Antibody variants against a Clostridium transcriptional regulator

The target was a transcriptional regulatory protein from Clostridium, possibly a single domain of it. The site was mostly helical, combining a stretch near the start of the chain with another farther along, and the binder was an antibody Fv. Every structure and outcome here reflects a computer prediction rather than an experiment.

Target sequence: MRERIRYMRAIYSLTQKEIGNALGCAKQYITNIEKNRVNATDEKLEEILLITVKLGEAKKHGNFDEIMQELINTRKEIIEKEK

Starting design: VH: EVKLEESGGGLVQPGGSMKLSCAASGFPFSGVGMDWVRQSPEKGLEWVAEIYIQNNNLAIHYAESVKGRFTVSRDDSKSSVYLQMNSLRAEDTGIYYCSGIPHLYWGQGTLVTVSA VL: QVVLTQSPGIMSASPGEKVTITCSASSSISSIYWFQQKPGTSPKLWIYSTSKLASGVPARFRGSGSGTSYSLTISRMEAEDAATYYCQQSSNGVTTFGGGTKLEIK

In silico complex, binder last:
């Protein structure tokens, strides 16, 4: 899973910072995920892969900023509801 | 494992119609652009169409050679892409592939033969 | 629409020879992709974003170029490199392929 995340990010020419922005985490967390330096559940790894592919397809089709903002807004809504 | 599997090819007369299907598995299908690419000995690989988002005409693109004759569609609930081909011509003969995730994944292809 | 012209159409190379395949675009593009195809199989992504090797591609392959001029180079030909190579670009939702280069082993 971790190598697949790294390869998909490379294929789509995405930065670790871009992935981190959508997840609400620092780019170093994405680096650590890809290099297997931090534990993560299968569920978390699947989430990172889904976000990577979604952002990559958005970049390919010219709607990256829209999709990024949508992902950020969705995460903010989830956090507010959990308070 | 990612798998793309085309079906629906066969022999058809000029002016006829045919519908191709592509079933996908092993990756997040919704929100992923899918392409039809065909191949013949004379022309090699030739891109045919792409569909990015279900039910959005702005998310669909066609090669000039097939505009007005071919219609691409998708059903995200079935992880499937379709190619409706009308007014078929001899030059449409070839192996039709579906592919995705900038052509990282390809199916095995389905043969379409347009011949009298 | 961008037309990609590959050269040569067919070539032969002996084991150990350097091979260069070119792809010229009718107008400036940002990057090129290369695909390898062997008879009876589907194309495989070989080089992406002009110069990056796809997974499992041997280090003897290199991609380069910019603007309208791109190339795929094999530093030392091996028998398993015999295949047809296609270049490809996408712009404004439209994808085009080059005509292909059939590379044969002597």
């Amino acid at each position: 899973m971790r190598e697949r995340i790294r390869y998909m990010r490379a294929i789509y020419s995405l930065t670790q910072k871009e992935i981190g922005n959508a997840l609400g985490c620092a780019k170093q967390y994405i680096t650590n995920i890809e290099k297997n330096r931090v534990n993560a559940t299968d569920e978390k790894l699947e989430e990172i892969l889904l976000i990577t592919v979604k952002l990559g397809e958005a970049k390919k089709h010219g709607n990256f900023d829209e999709i990024m903002q949508e992902l950020i807004n969705t995460r903010k809504e989830i956090i507010e509801k959990e308070k | 494992e990612v798998k793309l599997e085309e079906s629906g090819g066969g022999l058809v007369q000029p002016g006829g119609s045919m519908k191709l299907s592509c079933a996908a598995s092993g990756f997040p299908f919704s929100g992923v652009g899918m392409d039809w690419v065909r191949q013949s000995p004379e022309k090699g690989l030739e891109w045919v169409a792409e569909i990015y988002i279900q039910n959005n005409n702005l998310a669909i693109h066609y090669a000039e050679s097939v505009k007005g004759r071919f219609t691409v569609s998708r059903d995200d609930s079935k992880s499937s892409v379709y190619l409706q081909m009308n007014s078929l011509r001899a030059e449409d003969t070839g192996i039709y592939y579906c592919s995705g995730i900038p052509h990282l994944y390809w199916g095995q292809g389905t043969l379409v033969t347009v011949s009298a | 629409q961008v037309v990609l012209t590959q050269s040569p159409g067919i070539m032969s190379a002996s084991p150990g020879e350097k091979v260069t395949i070119t792809c010229s675009a009718s107008s400036s593009i940002s990057s090129i992709y290369w695909f390898q195809q062997k008879p009876g199989t589907s194309p495989k992504l070989w080089i992406y974003s002009t110069s990056k090797l796809a997974s499992g591609v041997p280090a003897r392959f290199r991609g380069s170029g910019s603007g309208t001029s791109y190339s795929l180079t094999i530093s030392r030909m091996e028998a398993e490199d015999a295949a047809t190579y296609y270049c490809q670009q996408s712009s404004n939702g439209v994808t085009t392929f080059g005509g292909g280069t059939k590379l044969e082993i002597k």

Numbering is sequential along each chain. Antibody residues are marked heavy or light, and all others belong to the target. Each mutant was built on, and compared with, the best design so far, called the working design.

The first mutant had alanine in place of heavy Gly33 and methionine in place of heavy Pro102, and was predicted to be beneficial. The alanine preserved a backbone hydrogen bond to Glu57. Like the proline, the methionine lay against Ile11 and Tyr12, but it also reached Lys60. A long, flexible side chain spanning both stretches of the site may explain the gain, though neither change was tested alone. Both entered the working design.

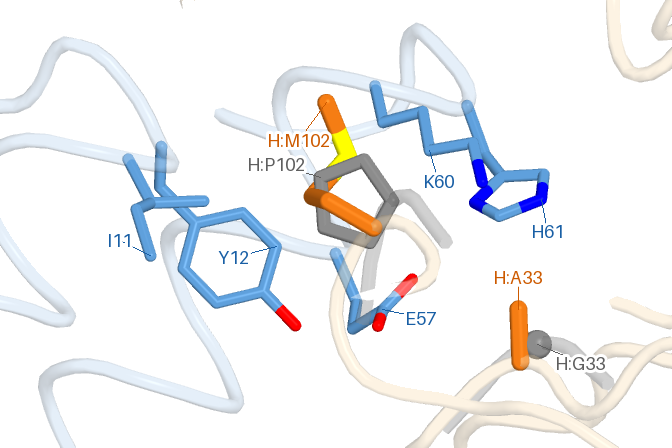
Methionine in place of heavy Pro102 and alanine in place of heavy Gly33, with old side chains gray, new ones orange, and target Ile11, Tyr12, Glu57 and Lys60 blue. Only one of the repeated predictions is pictured each time, with dashes for its possible hydrogen bonds; the text goes by what most predictions agree on, which may be fewer bonds.

Phenylalanine in place of heavy Tyr52, with tryptophan in place of heavy Tyr105, was predicted to be strongly deleterious. The tyrosines had rested against Glu57 and His61, and against Met8, respectively. The mutant could not be placed reliably on the target, so neither the missing hydroxyl nor the larger ring could be singled out.

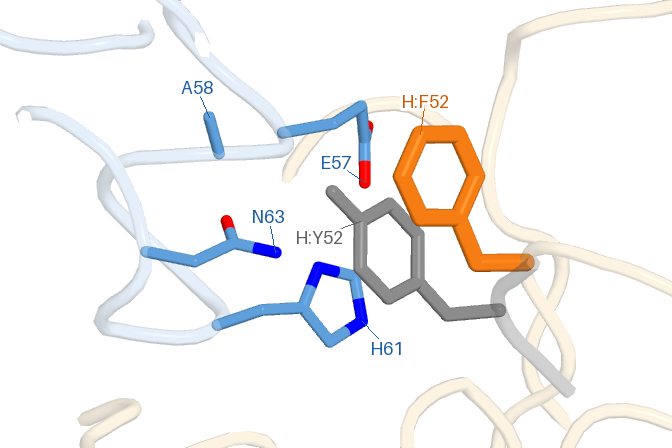
Phenylalanine in place of heavy Tyr52, with target Glu57, Ala58, His61 and Asn63.

Isoleucine in place of heavy Leu104 and phenylalanine in place of heavy Tyr105 made a mutant predicted to be deleterious. The isoleucine kept the leucine's contact with Ile11 but traded Tyr7 for Met8, while the phenylalanine still met Met8. Side-chain shape in this part of CDR-H3 may matter as well as hydrophobicity.

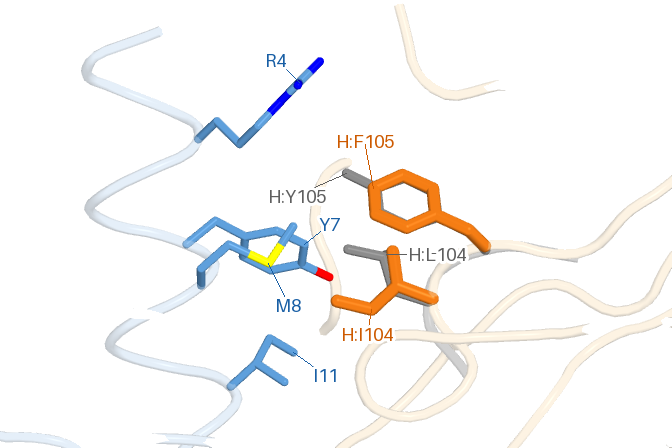
Isoleucine in place of heavy Leu104 and phenylalanine in place of heavy Tyr105, with target Tyr7, Met8 and Ile11.

With aspartate in place of heavy Tyr105 and valine in place of light Ala54, the predicted effect was strongly deleterious. The aspartate gave up Met8 for a salt bridge with Arg4, and the backbone hydrogen bond from heavy Gly26 to Arg4 disappeared. The valine, like the alanine, only grazed Tyr7. The new charge pair apparently could not repay what was lost.

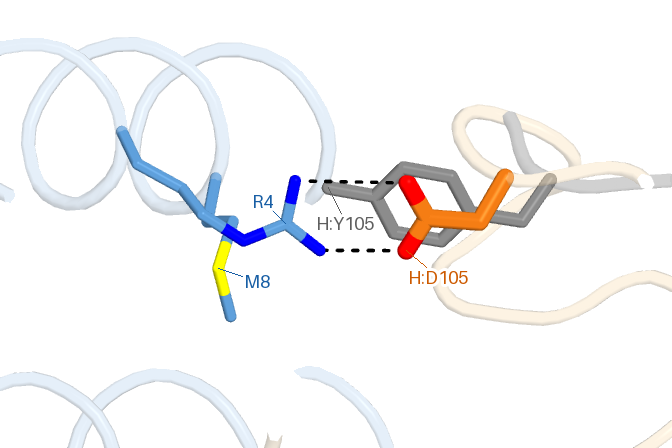
Aspartate in place of heavy Tyr105, with target Arg4 and Met8.

Alanine in place of heavy Gly26, together with leucine in place of heavy Tyr105, was predicted to be deleterious. Neither new residue held a lasting contact, so both the hydrogen bond to Arg4 and the tyrosine's packing on Met8 were lost. Glycine may allow a backbone shape that alanine resists, and leucine may lack the ring's reach.

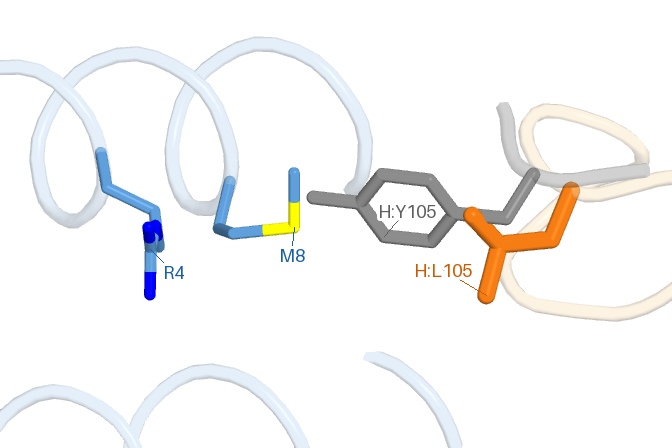
Leucine in place of heavy Tyr105, with target Arg4 and Met8.

The next mutant carried lysine in place of heavy Gly31 and leucine in place of heavy Tyr52, a pair predicted to be strongly deleterious. The lysine reached Glu46 and Leu50, where glycine had only brushed Glu57, and the leucine still met Glu57 and His61. However, the antibody shifted, breaking the hydrogen bond from heavy Ala33 and bringing heavy Glu50 close to Glu57, where the like charges probably repelled.

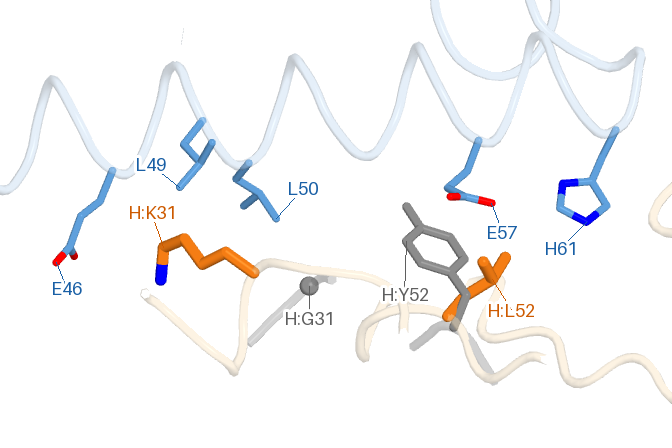
Lysine in place of heavy Gly31 and leucine in place of heavy Tyr52, with the old binder overlaid on the new pose and target Glu46, Leu50, Glu57 and His61.

Phenylalanine in place of heavy Gly31, with valine in place of light Ile29, was predicted to be beneficial. The ring settled against Leu50 and Lys54, covering surface that glycine had left open, and heavy Pro28 moved from Leu49 to Val53. Light position 29 stayed off the target, making the added nonpolar packing in CDR-H1 the likelier cause. Both changes were carried forward.

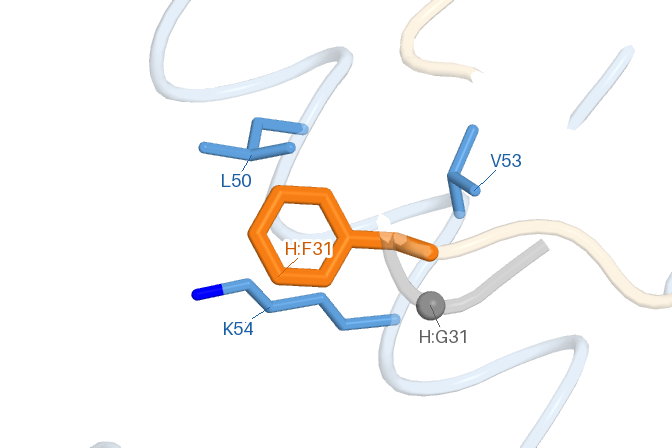
Phenylalanine in place of heavy Gly31, with target Leu50, Val53 and Lys54.

For lysine in place of heavy Gln54 and tyrosine in place of light Ser90, the predicted effect was beneficial. Heavy position 54 made no persistent contact before or after. The tyrosine lay against Lys60, which the serine had hardly reached, and an aromatic ring suits the long hydrocarbon stem of lysine. That packing may have outweighed the loss of a salt bridge from heavy Asp35 to Lys60 and a hydrogen bond from light Tyr33 to the Ile11 backbone. Both changes joined the working design.

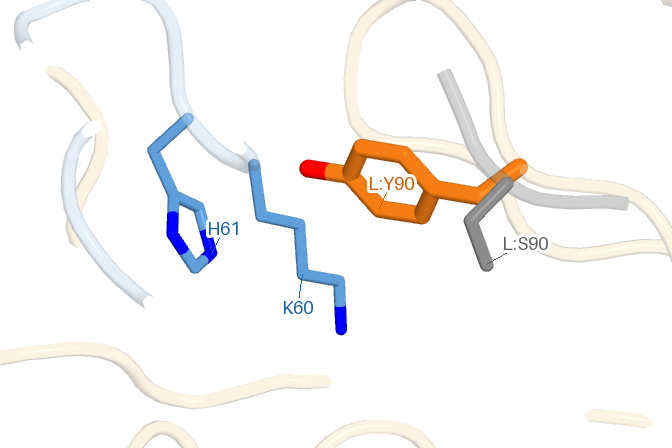
Tyrosine in place of light Ser90, with target Lys60 and His61.

Aspartate in place of heavy Glu50 and histidine in place of light Tyr48 were together predicted to be strongly deleterious. The glutamate had formed a salt bridge with Lys60 and a hydrogen bond with His61. Aspartate, equally charged but one carbon shorter, made neither. The histidine kept Ala10 and Ile11 but lost Tyr7, so both sides of the interface gave up contacts.

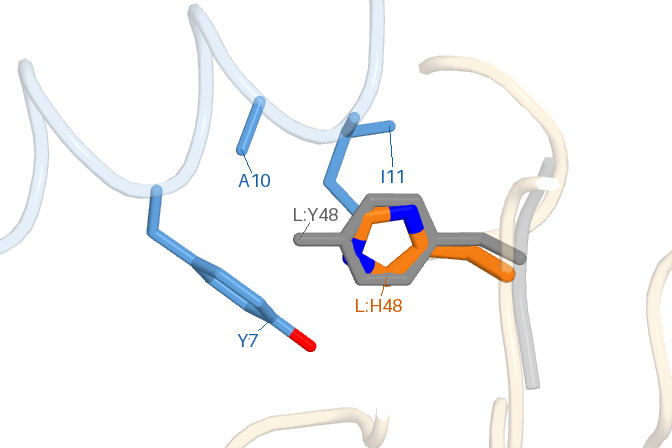
Histidine in place of light Tyr48, with target Tyr7, Ala10 and Ile11.

A mutant with proline in place of heavy Ala33 and threonine in place of heavy Tyr105 was predicted to be strongly deleterious. Proline has no backbone hydrogen to donate, and the bond to Glu57 gave way to packing against Val53 and Glu57. The threonine lost Met8. The antibody also moved, taking heavy Pro28 away from Leu50 and Val53.

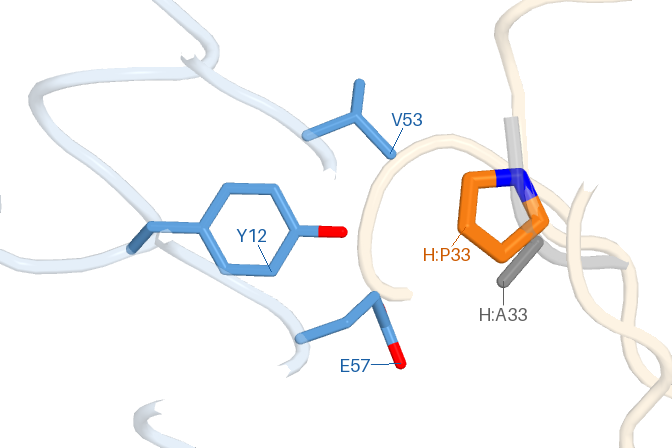
Proline in place of heavy Ala33, with the old binder overlaid on the new pose and target Tyr12, Val53 and Glu57.

Leucine in place of light Tyr48, paired with tryptophan in place of light Ala54, gave a prediction that was strongly deleterious. Like histidine before it, the leucine held Ala10 and Ile11 but not Tyr7. The tryptophan did reach Tyr7, which the alanine had only skimmed, yet heavy Leu104 lost it. A ring supplied from a nearby position seemed a poor substitute for the original arrangement.

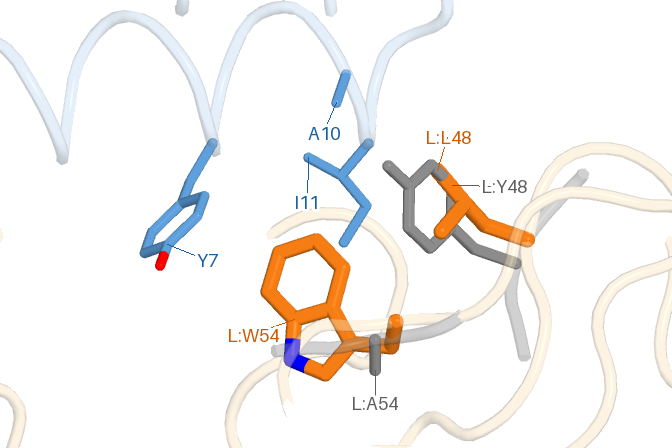
Leucine in place of light Tyr48 and tryptophan in place of light Ala54, with target Tyr7, Ala10 and Ile11.

With alanine in place of heavy Pro28 and asparagine in place of heavy Glu50, the mutant was predicted to be strongly deleterious. The alanine lost Val53 and scarcely reached Leu50. The asparagine let go of Lys60 and His61 just as aspartate had, suggesting that this position needed glutamate's length.

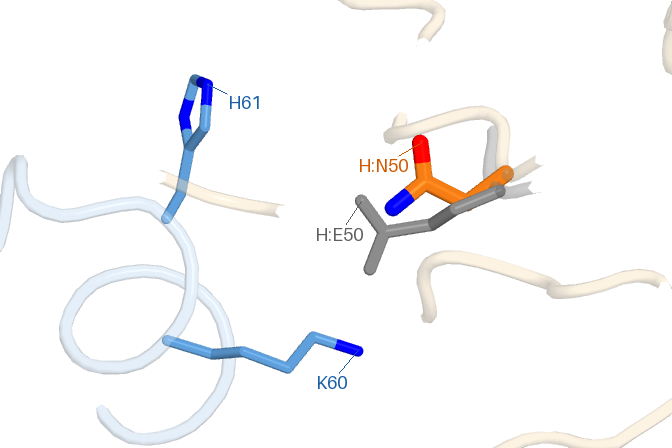
Asparagine in place of heavy Glu50, with target Lys60 and His61.

Asparagine in place of heavy Met102 and serine in place of light Tyr90 were predicted to be deleterious. The asparagine kept Tyr12 and hydrogen-bonded to the Ile11 backbone, but both positions gave up their packing on Lys60. The polar bonds from heavy Asp35 and light Tyr33 returned and apparently did not compensate.

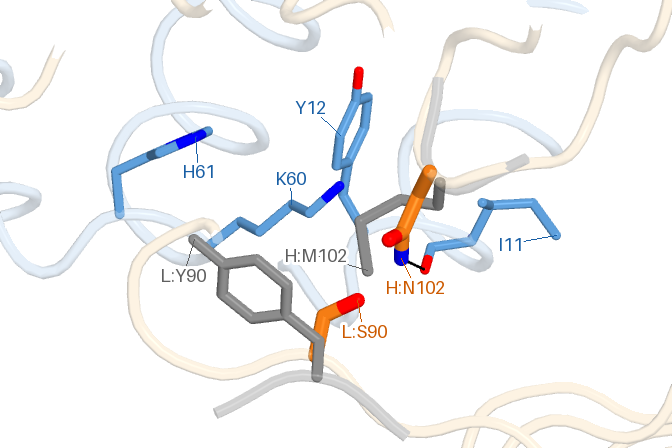
Asparagine in place of heavy Met102 and serine in place of light Tyr90, with target Ile11, Tyr12 and Lys60.

Leucine in place of heavy Phe31, with glycine in place of heavy Asn56, was predicted to be neutral. The leucine kept Leu50 and exchanged Lys54 for Val53, suggesting that another sizable hydrophobic residue could serve here. The glycine lost a marginal contact with Asn63. Nearby, heavy Lys54 and heavy Asn55 gained contacts with Asn63 while heavy Tyr52 lost Glu57 and Ala58. The working design was unchanged.

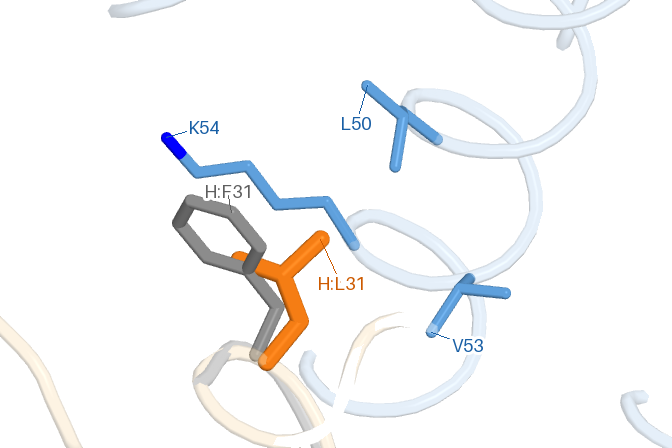
Leucine in place of heavy Phe31, with target Leu50, Val53 and Lys54.

For arginine in place of heavy Phe31 and arginine in place of light Ser55, the predicted effect was strongly deleterious. The heavy arginine kept Leu50 but lost Lys54, whose positive charge may have disfavored it. The light arginine preserved the serine's contacts with Tyr7 and added a salt bridge to Glu3, but also came near the like-charged Arg6.

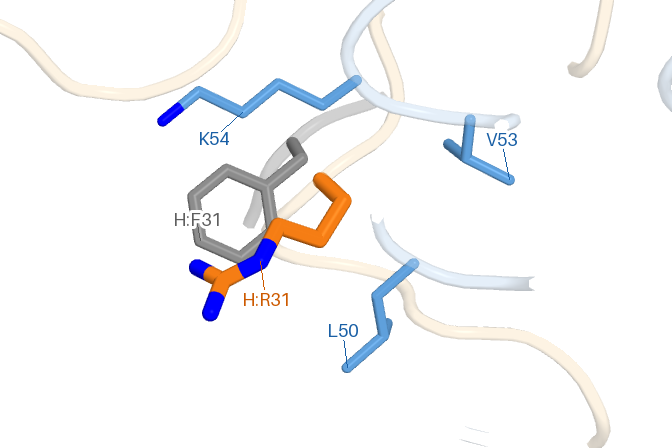
Arginine in place of heavy Phe31, with target Leu50, Val53 and Lys54.

The best design was therefore the eighth mutant, carrying heavy Phe31, Ala33, Lys54 and Met102, and light Val29 and Tyr90. It was predicted to be far better than the start, with a confidently modelled interface.

Final design: VH: EVKLEESGGGLVQPGGSMKLSCAASGFPFSFVAMDWVRQSPEKGLEWVAEIYIKNNNLAIHYAESVKGRFTVSRDDSKSSVYLQMNSLRAEDTGIYYCSGIMHLYWGQGTLVTVSA VL: QVVLTQSPGIMSASPGEKVTITCSASSSVSSIYWFQQKPGTSPKLWIYSTSKLASGVPARFRGSGSGTSYSLTISRMEAEDAATYYCQQYSNGVTTFGGGTKLEIK

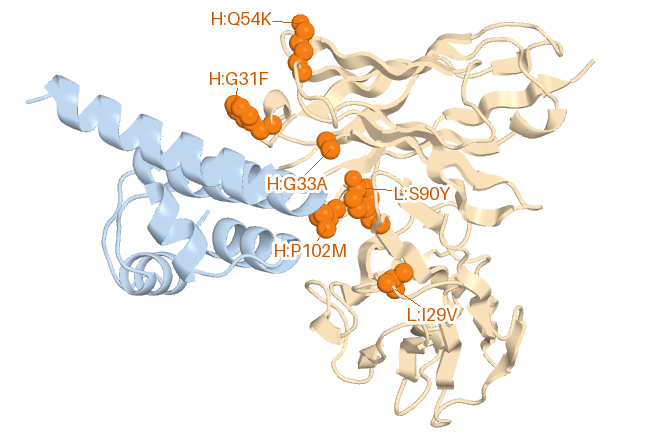
The whole final complex, with the target pale blue, the binder pale orange, and side chains that differ from the start as orange spheres.

Because changes came in pairs, lessons about single positions remain inferences. The predictions favored hydrophobic and aromatic cover over Tyr7, Met8, Ala10, Ile11 and Tyr12, supplied by light Tyr48 and by heavy Ile101, Met102, Leu104 and Tyr105. On the other stretch, they favored heavy Pro28 and a phenylalanine or leucine at heavy position 31 against Leu50 and its neighbors. Lys60 was best served by the long acidic side chain of heavy Glu50 together with packing from heavy Met102 and light Tyr90, with heavy Tyr52 beside Glu57 and His61.

The predictions also favored preserving the backbone hydrogen bonds from heavy Gly26 to Arg4 and heavy Ala33 to Glu57. They argued against shortening heavy Glu50, putting a positive charge at heavy position 31 or proline at heavy position 33, and replacing heavy Tyr52, heavy Tyr105 or light Tyr48. Added salt bridges at the edge of the site did not rescue mutants that had given up packing.